Researcher: The target is a sensor histidine kinase from Francisella tularensis, possibly a single domain: LQKSMLSSVSHDLKTPLASILGALSSIKSYKDSFNPEQQVEILDLALTESKRLDSYIDNIIQMIKVDSGKLSLNIQNVNSNFFLT

The starting nanobody, numbered sequentially rather than by an antibody scheme, is: QVQLQESGGGLVQAGGSLRLSCAASAANFIIAQMGWYRQAPGKERAAAAAAFLSGLTIAADSVKGRFTISRDNAKNTVYLQMNSLKPEDTAVYYCAAIAASDDDFEYWGQGTQVTVSS

Predicted starting complex, target first:
């Protein structure tokens, strides 16, 4: 379960990061080939994907908080049962 | 280890059409941008069109309305449909890709010659 979640999280983070890198690299390498309106379109792509990445990070932090709460409760329950035996 | 394989170039008369394709060999990299660039004799290489993973496409003003770029993200393949070809479109056309890794790499094909005769 944790491996499946980490693989999915890795993919979901890498996709918007790839889009940001592709946009910025295109502007840096070939700015003279694209007109200013097209450069703004590419910059807007990078901004949009940056916001999506930020949202994914926030979601991951919330999942860690929830999972840590469950894990902490599970550890405490196991320890309590162990002492009662 | 991204490799690009171009196809579809050749000789065509003015007013004609060609379709270029370029497939990137998968190596578990996300290909963030694929594009077509061209270099006419004695001129600098310039972007003709680019397609981004997001679905955004752009084309240089000199080819806008005549060239259409499209991309199949699942196959890491980009296509350039070239219509209403003119002798000034004669150039070596290069496929290029930007892979999304920790490295800031551009990967280039070997180029395919497009010749438009009048």
């Amino acid at each position: 379960l944790q491996k499946s979640m980490l693989s999915s999280v890795s993919h979901d983070l890498k996709t918007p990061l790839a889009s940001i890198l592709g946009a910025l690299s295109s502007i840096k390498s070939y700015k003279d080939s694209f007109n200013p309106e097209q450069q703004v379109e590419i910059l807007d792509l990078a901004l949009t994907e940056s916001k999506r990445l930020d949202s994914y990070i926030d979601n991951i932090i919330q999942m860690i908080k929830v999972d840590s709460g469950k894990l902490s409760l599970n550890i405490q329950n196991v320890n309590s049962n162990f002492f009662l035996t | 280890q991204v490799q690009l394989q171009e196809s579809g170039g050749g000789l065509v008369q003015a007013g004609g059409s060609l379709r270029l394709s370029c497939a990137a060999s998968a190596a578990n990299f996300i290909i963030a941008q694929m594009g077509w660039y061209r270099q006419a004799p004695g001129k600098e290489r310039a972007a003709a069109a680019a397609a981004f993973l997001s679905g955004l496409t752009i084309a240089a003003d000199s080819v806008k309305g005549r060239f259409t770029i499209s991309r199949d993200n699942a196959k890491n393949t980009v296509y350039l449909q070239m219509n209403s070809l003119k002798p000034e479109d004669t150039a070596v056309y290069y496929c290029a890709a930007i892979a999304a890794s920790d490295d800031d790499f551009e990967y280039w094909g070997q180029g395919t010659q497009v010749t438009v005769s009048s």

Modeller: All structures and effects on binding here are computed predictions, not measurements.

Researcher: The first trial pairs F52Y in the binder's CDR2 with A100E in CDR3. What happens?

Modeller: The pair comes out ahead in the prediction and becomes the incumbent. Y52 keeps phenylalanine's packing against target S26, I42 and L45 and adds a hydrogen bond to S26. Position 100 merely trades a brush with target A18 for one with K14. The hydroxyl plausibly helps, though neither change is isolated.

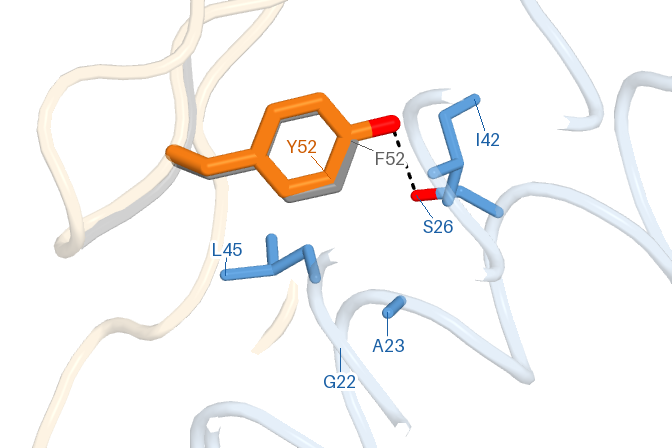
F52Y near target S26, I42 and L45, with the old side chain gray, the new orange and target residues blue. The close-ups each come from a single predicted structure, whose polar contacts are dashed; the discussion ignores those that don't recur across predictions.

Researcher: What about Y52G with I98V in CDR3?

Modeller: Predicted affinity falls sharply, and no reliable pose emerges. Glycine removes the ring and its hydrogen bond, while valine shortens a side chain that lay against target G22 and S25. Either loss could matter.

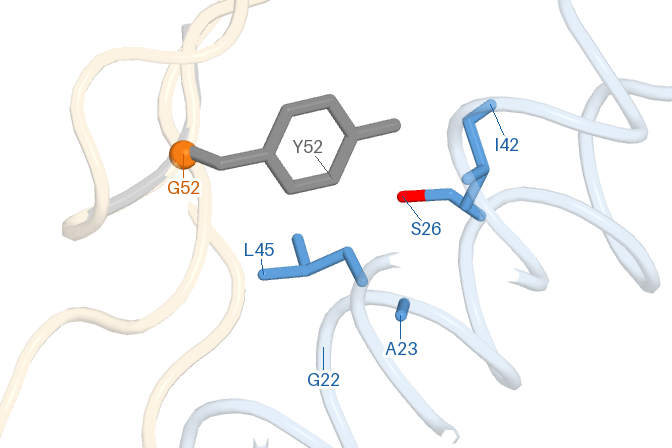
Y52G overlaid on the earlier pose, near target S26, I42 and L45.

Researcher: And A32G, in CDR1?

Modeller: It outperforms in silico and is carried forward. Alanine pressed against target A18, whereas glycine only grazes A18, S19 and G22. Binder Q33 and Y52 now reach target G22, and Y52 also meets A23. Losing the methyl probably lets the helix settle closer.

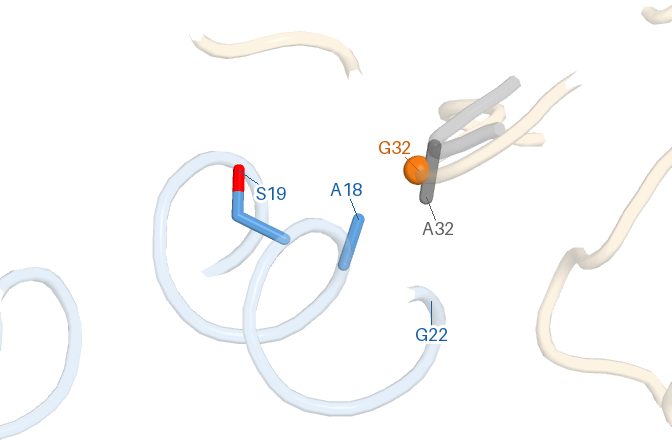
A32G beside target A18, S19 and G22.

Researcher: How do I98Q and F105I fare, both in CDR3?

Modeller: Predicted binding is about level, so the incumbent stays. I98 covered target L21, G22, S25 and S26, while glutamine keeps only S25. Position 105 loses its faint touch on L21 and S25. The contacts don't explain why this costs so little.

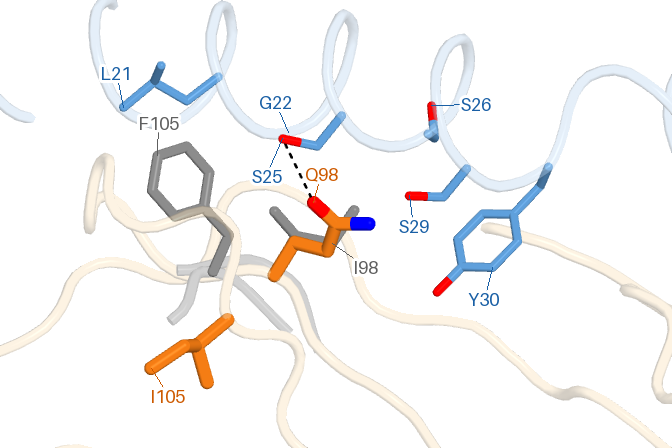
I98Q and F105I near target L21, G22, S25 and S26.

Researcher: What does I58G do in CDR2?

Modeller: It is predicted to weaken binding greatly. Isoleucine nestled against target F34, Q38 and I42, while glycine scarcely reaches the first two. Binder Q33 gains a hydrogen bond to target S26, but I98 loses its packing there. The largely hydrophobic patch around F34 apparently needs filling.

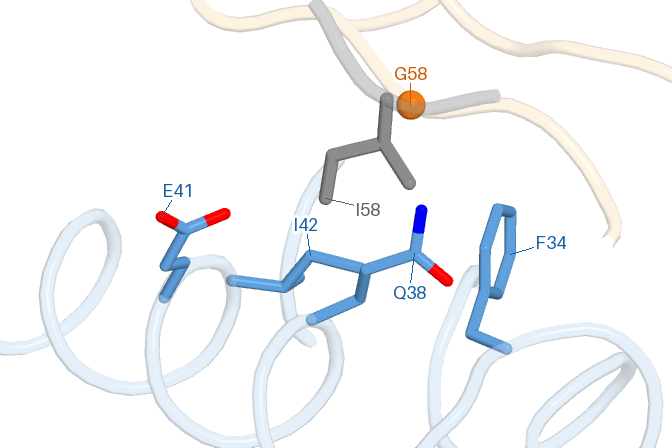
I58G facing target F34, Q38, E41 and I42.

Researcher: Suppose we take I58R with F105Q?

Modeller: That comes out far behind in the prediction, without a dependable pose. Arginine would bring charge to target F34 and I42, despite E41 nearby. Since F105 made little contact, I suspect position 58, though the pair leaves that unproven.

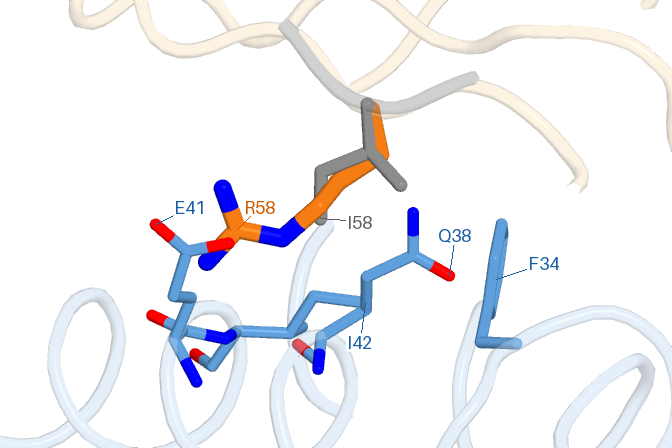
I58R overlaid on the earlier pose, near target F34, E41 and I42.

Researcher: Next are Q33L in CDR1, with F105N and E106W in CDR3.

Modeller: Predicted affinity rises, and all three join the incumbent. E106 hydrogen-bonded to target S29 and Y30 and rested on Y30. Tryptophan keeps the S29 bond and spreads across S25, S26, S29 and Y30. N105 sits more firmly on target L21, while L33 loosens the contact with G22. The broad ring may suit these small serines, but the credit belongs to the trio.

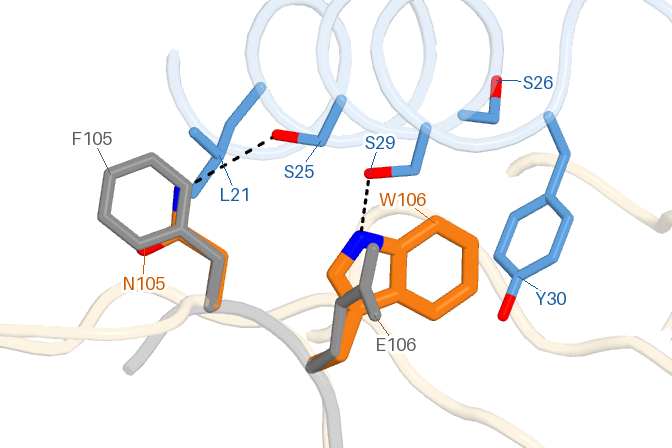
E106W and F105N beside target L21, S25, S26, S29 and Y30.

Researcher: What of L56F with I58M, in CDR2?

Modeller: They underperform in silico. Both keep their target partners: E41, I42 and L45 for position 56, and F34, Q38, E41 and I42 for 58. However, binder Y52 loses packing on target S26, and binder D61 on target N35. The new shapes may displace their neighbours.

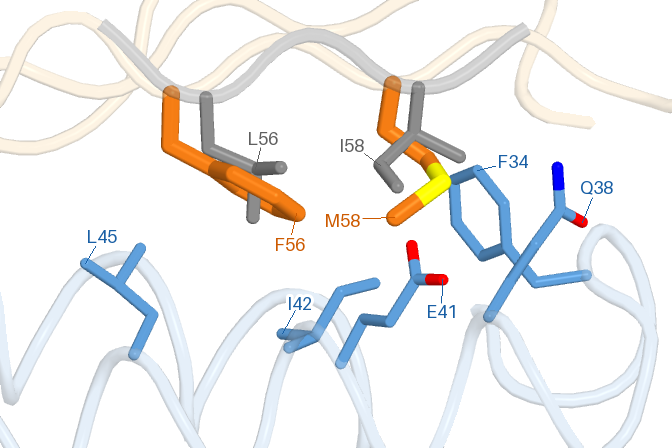
I58M and L56F against target F34, Q38, E41, I42 and L45.

Researcher: And I98W by itself?

Modeller: It comes out behind in the prediction. Tryptophan retains target L21, G22 and S25 and adds a hydrogen bond to S25, but gives up S26, which binder L33 picks up. Binder N105 loses L21, so the ring may crowd the loop.

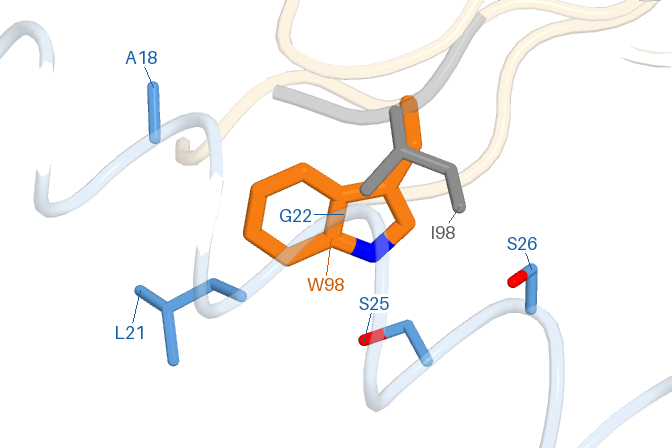
I98W near target L21, G22, S25 and S26.

Researcher: How about G32L, N105F and W106Y together?

Modeller: Predicted affinity drops steeply, and the pose is uncertain. Leucine adds bulk where removing a methyl helped, phenylalanine replaces the asparagine on target L21, and tyrosine offers S25 through Y30 a smaller ring. Their effects can't be separated.

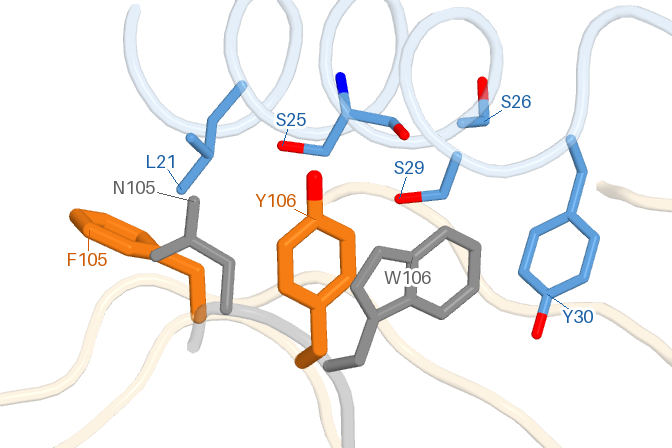
W106Y and N105F overlaid on the earlier pose, near target L21, S29 and Y30.

Researcher: What does Y52W give?

Modeller: Predicted affinity is essentially unchanged, so tyrosine stays. Tryptophan keeps target G22, I42 and L45, exchanges A23 and S26 for F34, and hydrogen-bonds to the G22 backbone instead of S26. Either large aromatic with a polar group seems to fit.

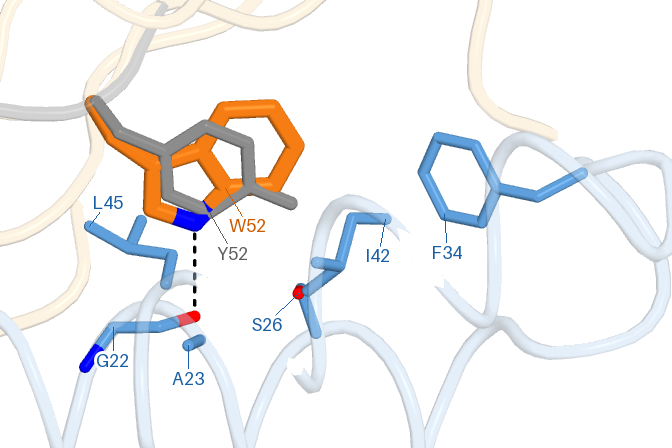
Y52W among target G22, S26, F34, I42 and L45.

Researcher: And Y52T with L56W and N105Y?

Modeller: This set underperforms badly in silico, with no credible pose. Threonine has a hydroxyl but probably cannot span target G22 to L45 as tyrosine did. The other changes add bulk near target E41 and L21, which could also contribute.

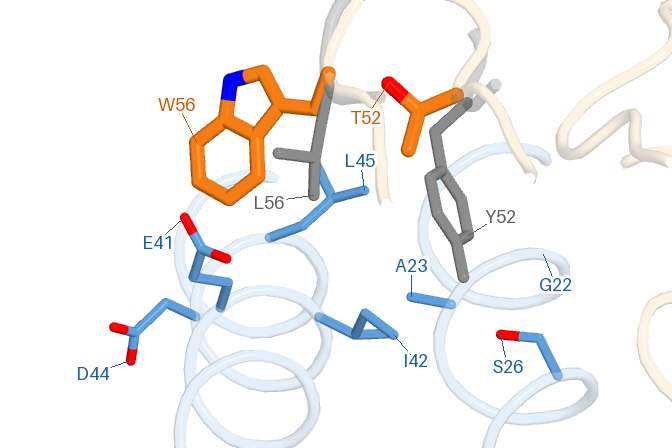
Y52T and L56W overlaid on the earlier pose, near target S26, E41, I42 and L45.

Researcher: What about G32L and W106Y with L53R in CDR2?

Modeller: The combination is predicted to weaken binding severely, and its placement is unresolved. L53 only skimmed target T15, A18 and S19, so arginine would put a long, charged chain beside the same stretch as L32. The other two changes already appeared in a poor variant, so arginine needn't be responsible.

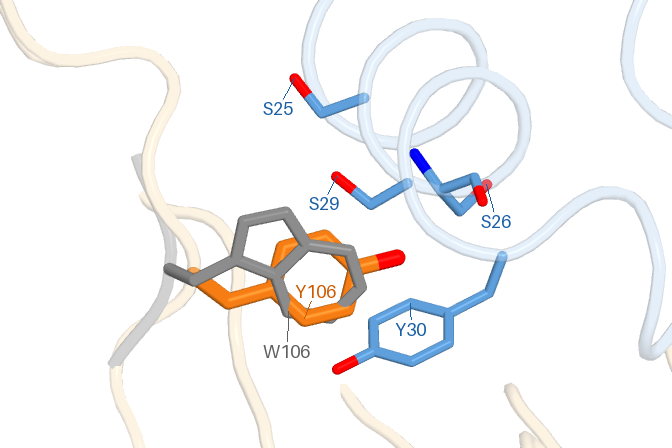
W106Y overlaid on the earlier pose, near target S25, S26, S29 and Y30.

Researcher: Then G32Y, I58L and W106R?

Modeller: They land far behind in the prediction. Y32 lies against target A18 and L21, but binder I30 loses target K14, T15 and A18, as though CDR1 were pushed away. L58 loses target E41, and R106 keeps only target Y30.

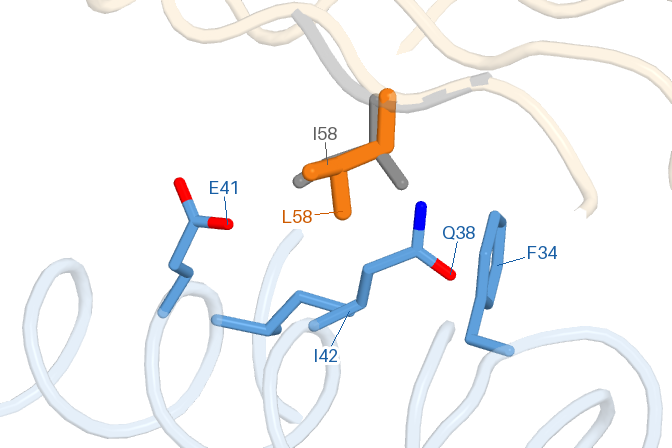
I58L beside target F34, Q38, E41 and I42.

Researcher: What does G32Y do alone?

Modeller: Predicted affinity plunges, and no trustworthy pose remains. This change is therefore damaging by itself. Where glycine just cleared target A18, S19 and G22, a ring probably obstructs the approach.

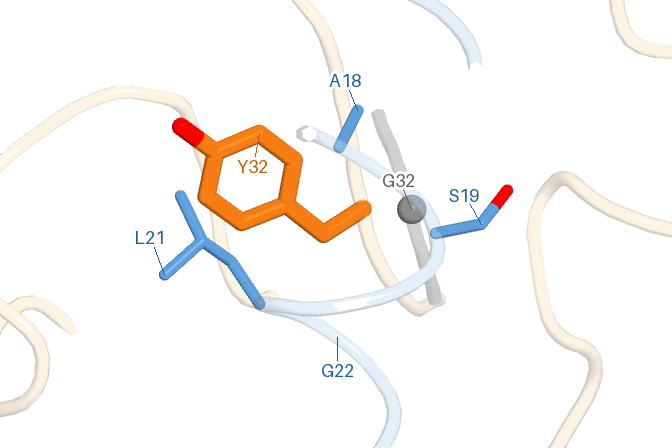
G32Y near target A18, S19, L21 and G22.

Researcher: And G32I, E100Y and W106Y?

Modeller: They heavily underperform in silico, with no settled pose. E100 hardly met target L21, and tyrosine at 106 would cover less than tryptophan. Crowding at 32 fits again, and since W106Y always accompanies it, that change's own effect remains unknown.

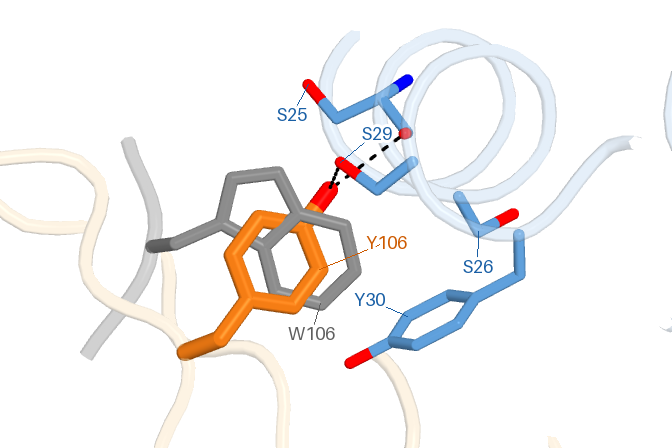
W106Y near target S25, S26, S29 and Y30.

Researcher: How do Y52F, L53P and I58V fare in CDR2?

Modeller: They are predicted to weaken binding. F52 retains most packing but loses target S26, including the hydrogen bond. P53 grazes only target S19, and V58 loses E41. Binder I98 also leaves S26, though L33 gains G22. Several small losses may add up.

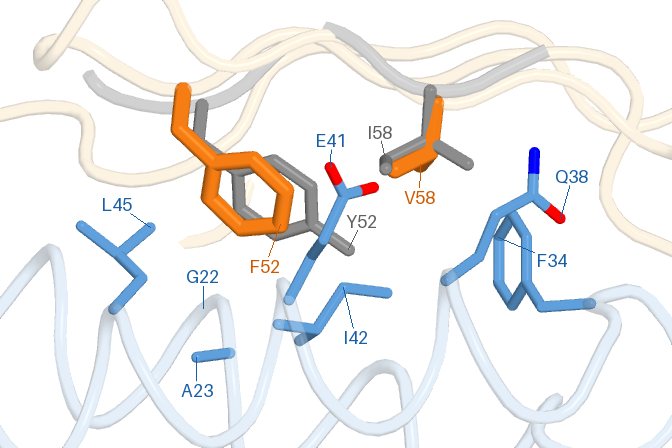
Y52F and I58V near target G22, F34, E41, I42 and L45.

Researcher: Which design is best overall?

Modeller: The one carrying A32G, Q33L, F52Y, A100E, F105N and E106W. It comes out far ahead of the start in the prediction, with a confidently modelled interface: QVQLQESGGGLVQAGGSLRLSCAASAANFIIGLMGWYRQAPGKERAAAAAAYLSGLTIAADSVKGRFTISRDNAKNTVYLQMNSLKPEDTAVYYCAAIAESDDDNWYWGQGTQVTVSS

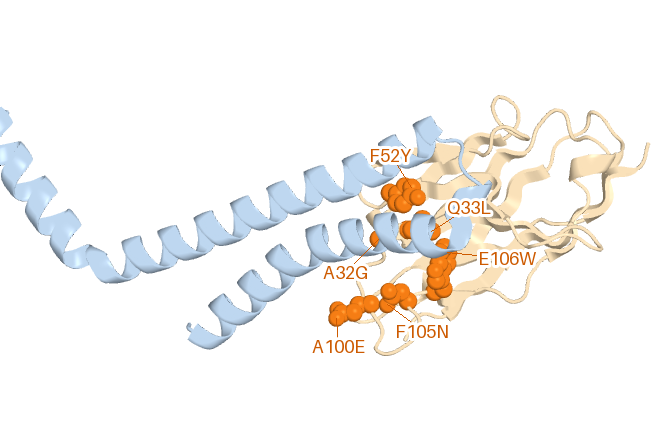
The final complex, target pale blue and binder pale orange, with changed side chains as orange spheres.

Researcher: What does this target want from a binder?

Modeller: The predictions favor close packing over its helices. At binder position 32, they prefer glycine opposite target A18 and G22. At 52, they favor tyrosine or tryptophan, reaching from target G22 to I42 and L45 with a hydrogen bond. Isoleucine at 58 and leucine at 56 cover the target's F34, I42 and L45 patch. Tryptophan at 106 appears to suit target S25 through Y30, though it arrives with other changes. Position 98 seems more forgiving, with isoleucine preferred to tryptophan.

Around this core, binder I30 rests on target K14, T15 and A18, and framework residues Y37, R45 and W108 meet target Y30. Binder A47, A59 and D61 hydrogen-bond to target S33, Q38 and N35, respectively. None of these supporting positions is varied.

The predictions argue against bulk at 32, emptying 58 and, less directly, small residues at 52 or other replacements at 58. A new contact seems worth little if it costs neighbouring residues theirs.